The target was a Crp/Fnr family transcriptional regulator from Bacteroidota.

Target sequence: MNTSEFLKQMNSYYPLSEETISAIMAICSEEHYQKNELLLESGSMARYYYFIQSGLIGYYTTDEEGSSIYKIFFEEHSFVASTSAIIKNEPSDFNIIALEDCSVIKYPVKAFRELLEKYHDLALFHIRYLEKTGW

Starting nanobody, numbered sequentially along the chain: EVQLVESGGGLVQAGGSLRLSCAASGFTVSKYNMYWYRQAPGKEREWVAAITSSGKTHYADSVKGRFTISRDNSKNTVYLQMNSLKPEDTAVYYCNVKDRDGGDDYKSYWGQGTQVTVSS

Here is the predicted structure of the unmutated complex.
């Protein structure tokens, strides 16, 4: 599992110690999704964060007629999640889908929250991640 | 201030072509994913095409092979080349950008739209 871009992107938000990096890597796994495979289905609880190692991921909803309405796309080296569902502890209002064959790093929300209680630098990373916009 | 101004719409015969432009200001188009949407009368706004910051392109199934999204970074402008137009393509076309790299708490910025009407 190549984690160099994942760690580069994490450190770009806030510098992490080697101890913190080891703890994060212990809860991460690599997963592959084929084009058109769902990472998260609308109506499900969001239990994971994802980092795109390769590929393209999108968020979409379905209208009353069954058509997919795409909201936003993310390319490799982006973090993706239904953060609204995670924060509210509610089912996700949208789907997360692979628009190409994708390789991701995936880590559980629950385990990540436990690490946030232990590692101050990780907590600062998470704060900056949640506050960052593109402007 | 983020602004998007679409142009290039009009009336065209079925089988014809149009090129839409979206002039952007207040941000650099090459740093963000840029989107085209359209809205036909009585329908919800639907996604048509996207170009990512890295230059990858994606299209709705209904327009694949007929429409091409592109950008000119020197003019900070995004284009939609529409070929083999059908009456079903009649809609107001909107340019769009979103201000967030991840998650789902983002703000969308829309242009005023440009009308495309395809006569049979």
């Amino acid at each position: 599992m190549n984690t160099s871009e994942f760690l580069k992107q994490m450190n770009s938000y806030y510098p992490l110690s080697e101890e913190t990096i080891s703890a994060i890597m212990a809860i991460c796994s690599e997963e592959h999704y084929q084009k058109n495979e769902l990472l998260l289905e609308s109506g499900s609880m969001a239990r994971y964060y994802y980092f795109i190692q390769s590929g393209l991921i999108g968020y979409y909803t379905t209208d009353e007629e069954g058509s997919s309405i795409y909201k936003i796309f993310f390319e490799e080296h982006s973090f993706v999640a239904s953060t609204s569902a995670i924060i509210k502890n509610e089912p996700s209002d949208f789907n997360i889908i692979a628009l190409e064959d994708c390789s991701v790093i995936k880590y559980p929300v629950k385990a990540f929250r436990e690490l946030l209680e232990k590692y101050h630098d990780l907590a600062l990373f998470h704060i900056r991640y949640l506050e960052k916009t593109g402007w | 201030e983020v602004q998007l101004v679409e142009s290039g719409g009009g009336l065209v015969q079925a089988g014809g072509s149009l090129r839409l432009s979206c002039a952007a200001s207040g941000f650099t188009v090459s740093k963000y994913n840029m989107y085209w949407y359209r809205q036909a009368p009585g329908k919800e706004r639907e996604w048509v095409a996207a170009i990512t910051s890295s230059g990858k392109t994606h299209y709705a199934d209904s327009v694949k092979g007929r429409f091409t999204i592109s950008r000119d970074n020197s003019k900070n402008t995004v284009y939609l080349q529409m070929n083999s137009l059908k009456p079903e393509d009649t809609a107001v076309y909107y340019c769009n950008v979103k201000d967030r790299d991840g998650g789902d708490d983002y703000k969308s910025y829309w242009g005023q739209g440009t009308q495309v009407t395809v006569s049979s």

All structures and effects on binding described here were computed, and none was measured.

The first candidate was K56Y/D99Q. The binder's K56, in CDR2, formed salt bridges with target E76 and E100, while D99, in CDR3, lay against target W135 and hydrogen-bonded to it and to the G134 backbone. The pair was expected to lower affinity. No reliable bound arrangement emerged. Losing a positive charge beside two glutamates was a plausible cause, though either edit could have contributed.

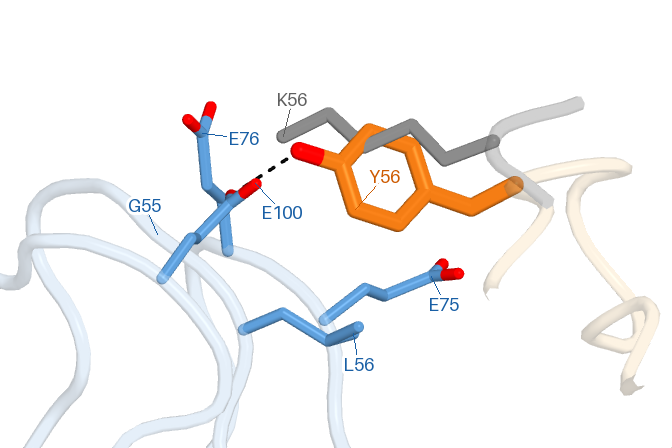
K56Y is shown near target E75, E76 and E100, with the old side chain gray, the new one orange and target residues blue. Here and below, any dashes link polar atoms that lie close in one sampled model; only those that persist from model to model count as bonds in the text.

G103Y changed a CDR3 glycine whose backbone hydrogen-bonded to target Y59. This variant was predicted to bind less strongly than the starting design, still the current lead. It could not be placed with confidence, perhaps because the loop needed glycine's flexibility or lacked room for a ring.

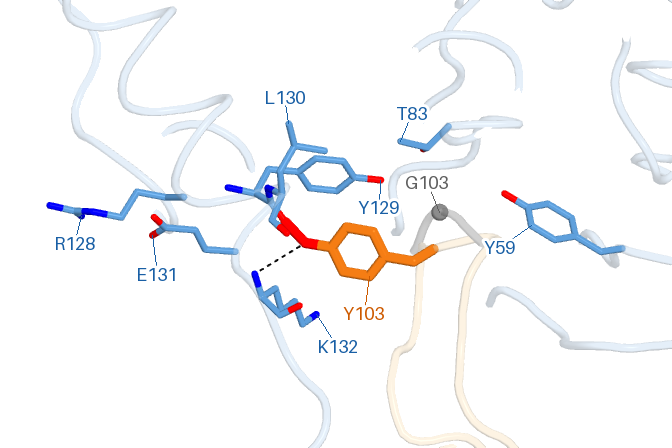
G103Y is shown near target Y59, T83, Y129 and L130.

Next came K56R, at the lysine paired with target E76 and E100. It tended to improve predicted binding and became the current lead. Arginine kept both salt bridges, added one to target E75 and rested against target L56 and E100. Its broad, charged guanidinium group probably spanned the acidic cluster better than lysine's amine. Elsewhere, a like-charge approach between binder K64 and target K35 disappeared, as did the bond from binder G103 to target Y59.

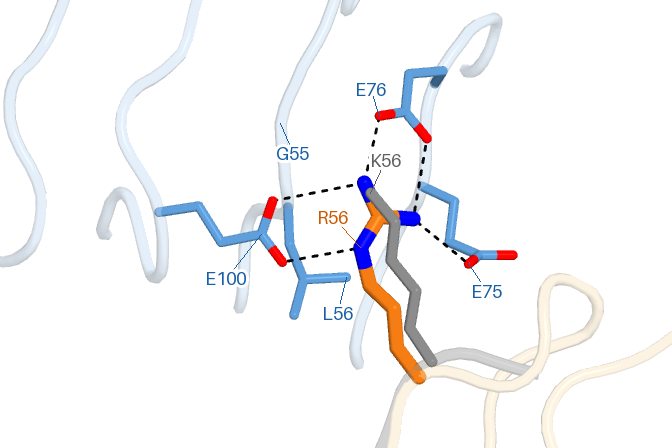
K56R is shown with target L56, E75, E76 and E100.

S53D/R100Y/G103D/D104N altered CDR2 and CDR3. The binder's S53 hydrogen-bonded to target E75, R100 bonded to the target K132 backbone, and G103 made only glancing contacts. D104 sat against target Y59, S84 and F94, with hydrogen bonds to T83 and S84. Predicted affinity fell sharply relative to the current lead, and the binding mode became uncertain. An aspartate beside target E75 may have been repelled, but no edit was isolated.

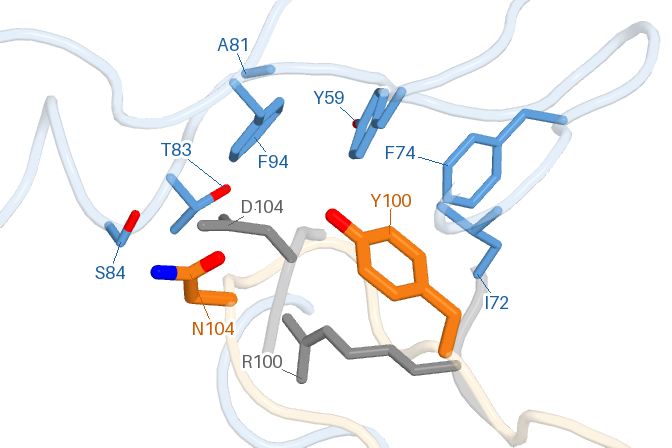
D104N and R100Y are laid onto the earlier design's pose, near target Y59, F74, T83, S84 and F94.

Y32L/T52A/D101N/Y106N touched all three binding loops. Binder Y32 leaned on target W135, T52 hydrogen-bonded to target E75, D101 only grazed the surface, and Y106 covered target I72. The modelled interaction was greatly weakened, leaving no dependable complex. Removing two aromatic rings and the threonine hydroxyl together could have cost both nonpolar contact and a polar anchor.

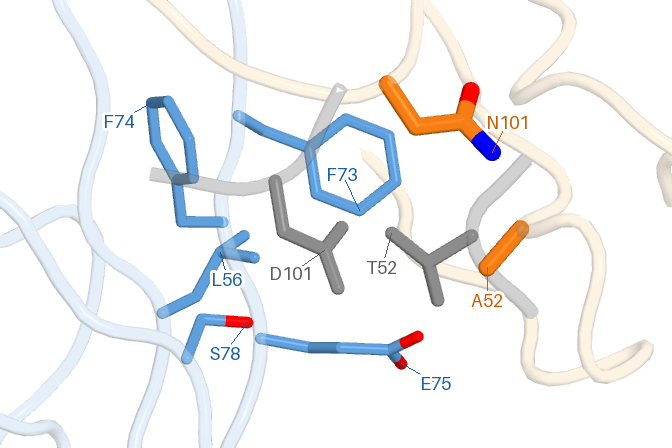
T52A and D101N are shown near target F73, F74, E75 and S78.

D99N replaced the CDR3 aspartate that bonded to the target G134 backbone and touched W135. Under this edit, the predicted interface became neither stronger nor weaker, so it was not kept. Asparagine preserved both contacts and also lay against G134, while binder R100 gained contact and a hydrogen bond with target Y129. The negative charge at position 99 thus seemed dispensable.

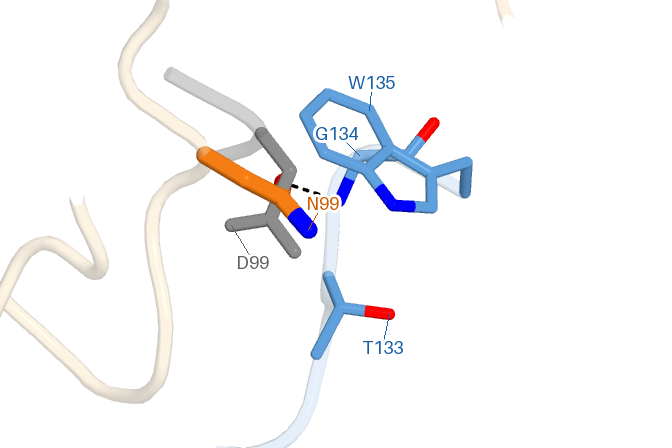
D99N is shown beside target T133, G134 and W135.

Y106F removed the hydroxyl from the CDR3 ring covering target I72. It was expected to lower affinity, and the current lead stood. Phenylalanine still met I72 and also reached target K71, so the contacts did not explain the decline.

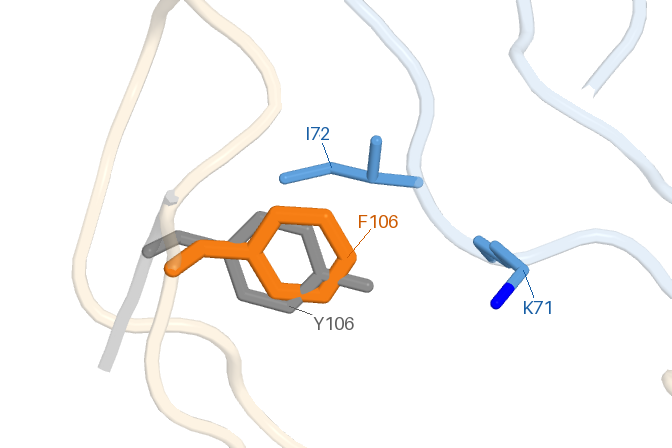
Y106F is shown with target K71 and I72.

In R56N/H58N/D99I/G102K, the binder residues replaced were R56 at the target's three glutamates, H58 against target L56, D99 at target G134 and W135, and G102, whose backbone bonded to target Y59. The variant was predicted to bind far less strongly than the current lead and had no trustworthy placement. Asparagine could not reproduce arginine's salt bridges, a likely cost, although the other edits may have added to it.

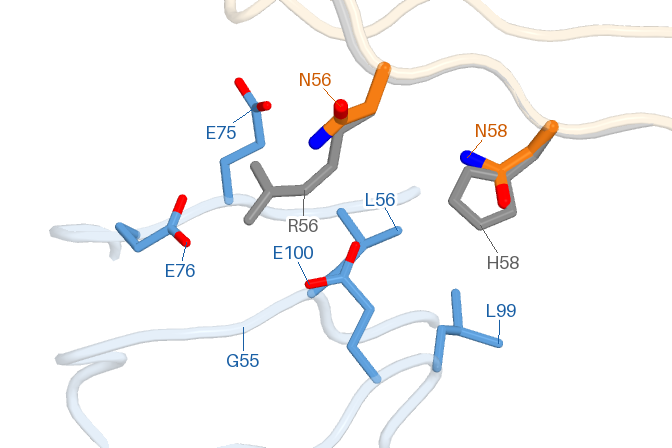
R56N and H58N are laid onto the earlier design's pose, near target L56, E75, E76 and E100.

R56H/D99W/D101E/Y109M changed the same salt-bridging arginine, along with three CDR3 residues: D99 and Y109, which both touched target W135, and the loosely engaged D101. The combination tended to worsen predicted binding severely. With no credible complex to inspect, the causes remained open, but both the acidic cluster and the surroundings of W135 had lost their established partners.

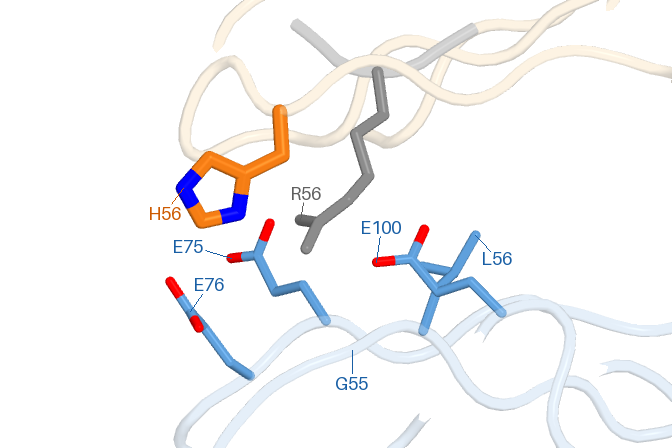
R56H is shown near target L56, E75, E76 and E100.

H58N/D99N/Y106F/Y109W brought three previously tried edits together with a new one. Binder H58 had rested on target L56, D99 on G134 and W135, Y106 on I72, and Y109 on W135. Predicted affinity rose greatly, and all four edits passed into the current lead.

N58 now touched target F73, and F106 covered target I72 and F74. N99 stayed against target G134 and W135 without its hydrogen bond, and W109 offered W135 a larger ring. The binder's framework also engaged differently: Y37 gained a hydrogen bond to the target K71 backbone, E46 one to target S67, and W47 a backbone bond with target S68, while losing contact with Y70. Since D99N alone had been neutral and Y106F alone unfavorable, the gain may have come from the other two edits or from the combination.

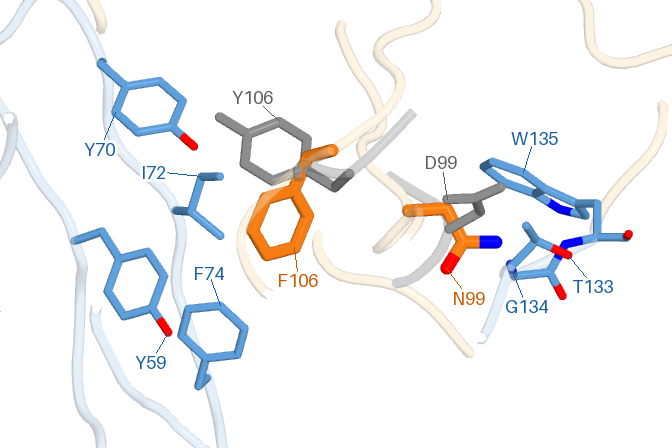
Y106F and D99N are shown with target I72, F74, G134 and W135.

T52V exchanged the CDR2 threonine, which touched and hydrogen-bonded to target E75, for a nonpolar residue of similar shape. The modelled interaction was greatly weakened. Valine lay against target L56 and E75 but could not make the bond, and the framework links to target S67 and S68 vanished. A few contacts gained elsewhere did not compensate. With size nearly unchanged, the hydroxyl was probably what mattered.

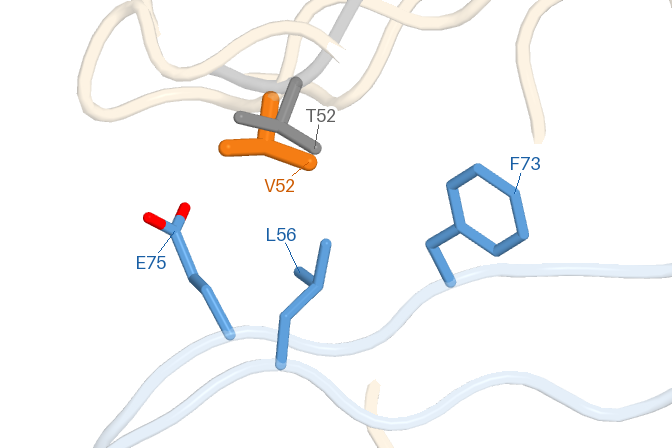
T52V is shown with target L56, F73 and E75.

Y35E/T52W replaced that same threonine at target E75, together with the binder's CDR1 tyrosine, which covered target I72 and F73 and bonded to the F73 backbone. Under these edits, the predicted interface became much weaker, with no convincing docked structure. A charge against nonpolar residues and a bulky ring in place of the hydroxyl were both plausible liabilities.

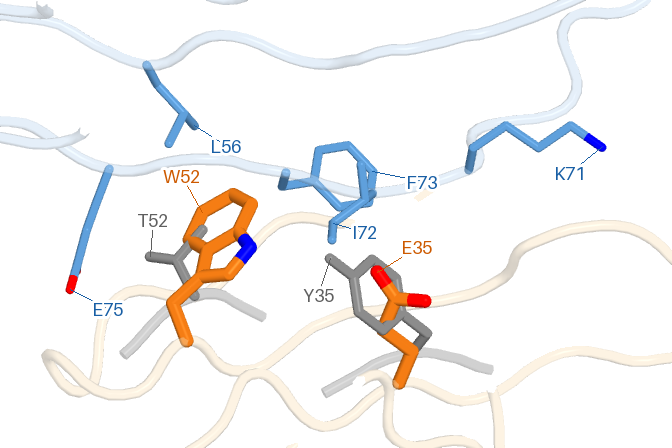
T52W and Y35E are shown near target L56, I72, F73 and E75.

N99A/D101Y/D104Y/F106Y stayed within CDR3. Binder N99 touched target G134 and W135, D101 brushed K132 and T133, D104 hydrogen-bonded to T83 and S84, and F106 covered I72 and F74. The set was expected to leave affinity about intact and was not adopted. A99 and Y106 kept their predecessors' contacts, and Y101 remained peripheral. Y104 gave up the hydrogen bonds but lay along target T83, S84, I87 and K88. These positions appeared tolerant, although opposing effects could have cancelled.

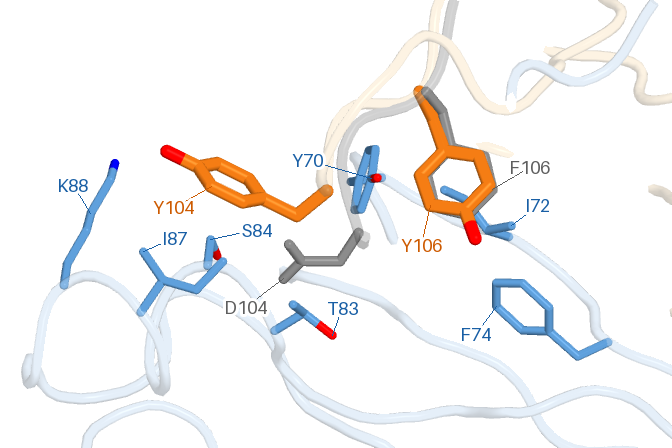
D104Y and F106Y are shown with target I72, F74, T83, S84, I87 and K88.

R56H was then tried alone, replacing the binder arginine that bridged target E75, E76 and E100. The variant was predicted to bind far less strongly than the current lead, and its position on the target was unresolved. Histidine is shorter and mostly uncharged at neutral pH, which suggested that this site needed both reach and positive charge.

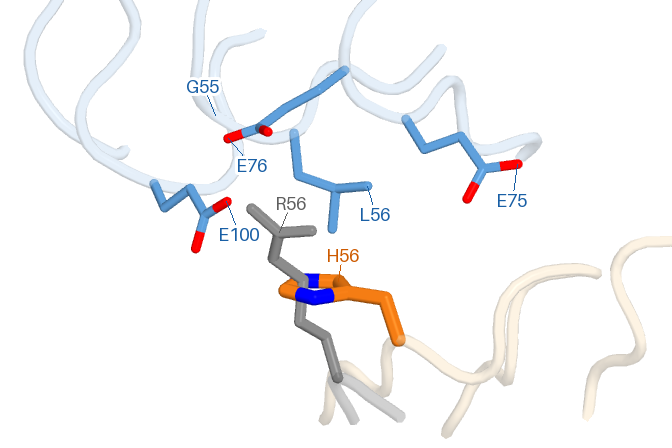
R56H is shown beside target L56, E75, E76 and E100.

Next was G26A/N33K/R56F/G102S. Binder G26 had no lasting contact, N33 hydrogen-bonded to the target F73 backbone, R56 held the glutamates, and G102 shared a backbone bond with target K132. These edits tended to worsen predicted binding greatly, and no well-defined complex resulted. Losing arginine fitted the earlier pattern at position 56, so little could be concluded about the other three.

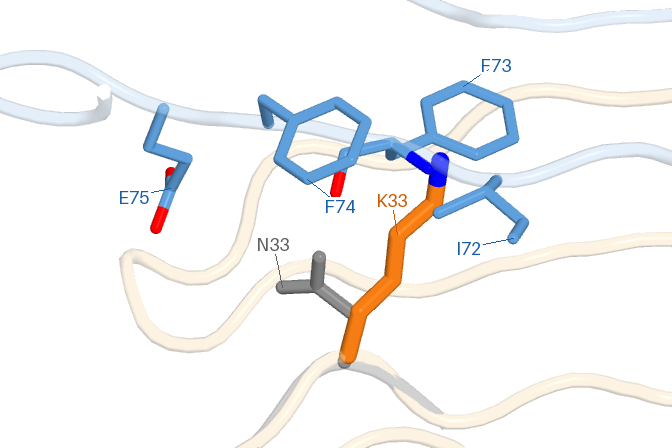
N33K is laid onto the earlier design's pose, near target I72, F73, F74 and E75.

D101S/D104G removed two negative charges from CDR3. Binder D101 only skimmed target K132 and T133, whereas D104 sat against target S82, T83, S84 and F94 and hydrogen-bonded to T83 and S84. Predicted affinity rose, and the pair was carried forward. Neither new residue made much contact, but binder R100 gained a hydrogen bond to target Y13 and settled against K132 and T133, while binder S53 lost its bond to target E75. A more flexible, less acidic loop may have let R100 seat better, though the two edits were not separated.

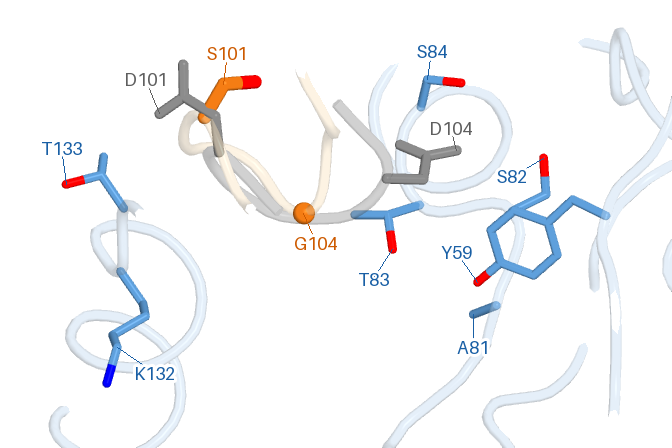
D104G and D101S are shown near target S82, T83, S84, K132 and T133.

The best design carried K56R/H58N/D99N/D101S/D104G/Y106F/Y109W. It had a confidently modelled interface and was predicted to bind far more strongly than the start.

Final sequence: EVQLVESGGGLVQAGGSLRLSCAASGFTVSKYNMYWYRQAPGKEREWVAAITSSGRTNYADSVKGRFTISRDNSKNTVYLQMNSLKPEDTAVYYCNVKNRSGGGDFKSWWGQGTQVTVSS

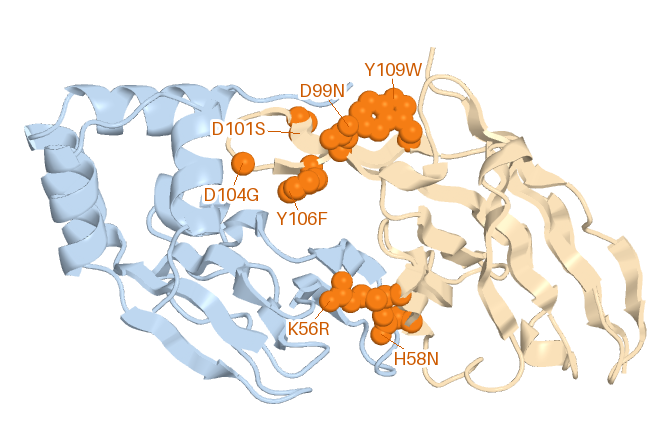
The whole final complex is shown with the target pale blue, the binder pale orange and side chains that differ from the start as orange spheres.

The clearest preferences in the predictions lay at the target's acidic cluster of E75, E76 and E100. They favored a long, positive side chain at binder position 56, arginine above lysine, and a small hydroxyl-bearing residue at 52, with S54 also bonding to E75. Along target K71 to F74, the best design used binder Y35, W47 and F106 for aromatic cover, and N33, Y35, Y37 and K98 for hydrogen bonds to the backbone. Target W135 was surrounded by binder V2, F27, Y32, V97 and W109, with N99 alongside, although these contributions were mostly not isolated.

In CDR3, the predictions favored retaining R100 and the glycines at 102 and 103, which met the target between Y129 and G134. Positions 99, 101 and 104 did not need acidic side chains, and the best design had small, neutral ones there. The predictions argued against removing the charge at 56, losing the hydroxyl at 52 or adding bulk at 103. They also cautioned against judging an edit in only one setting, since Y106F lowered predicted affinity alone yet belonged to the best design.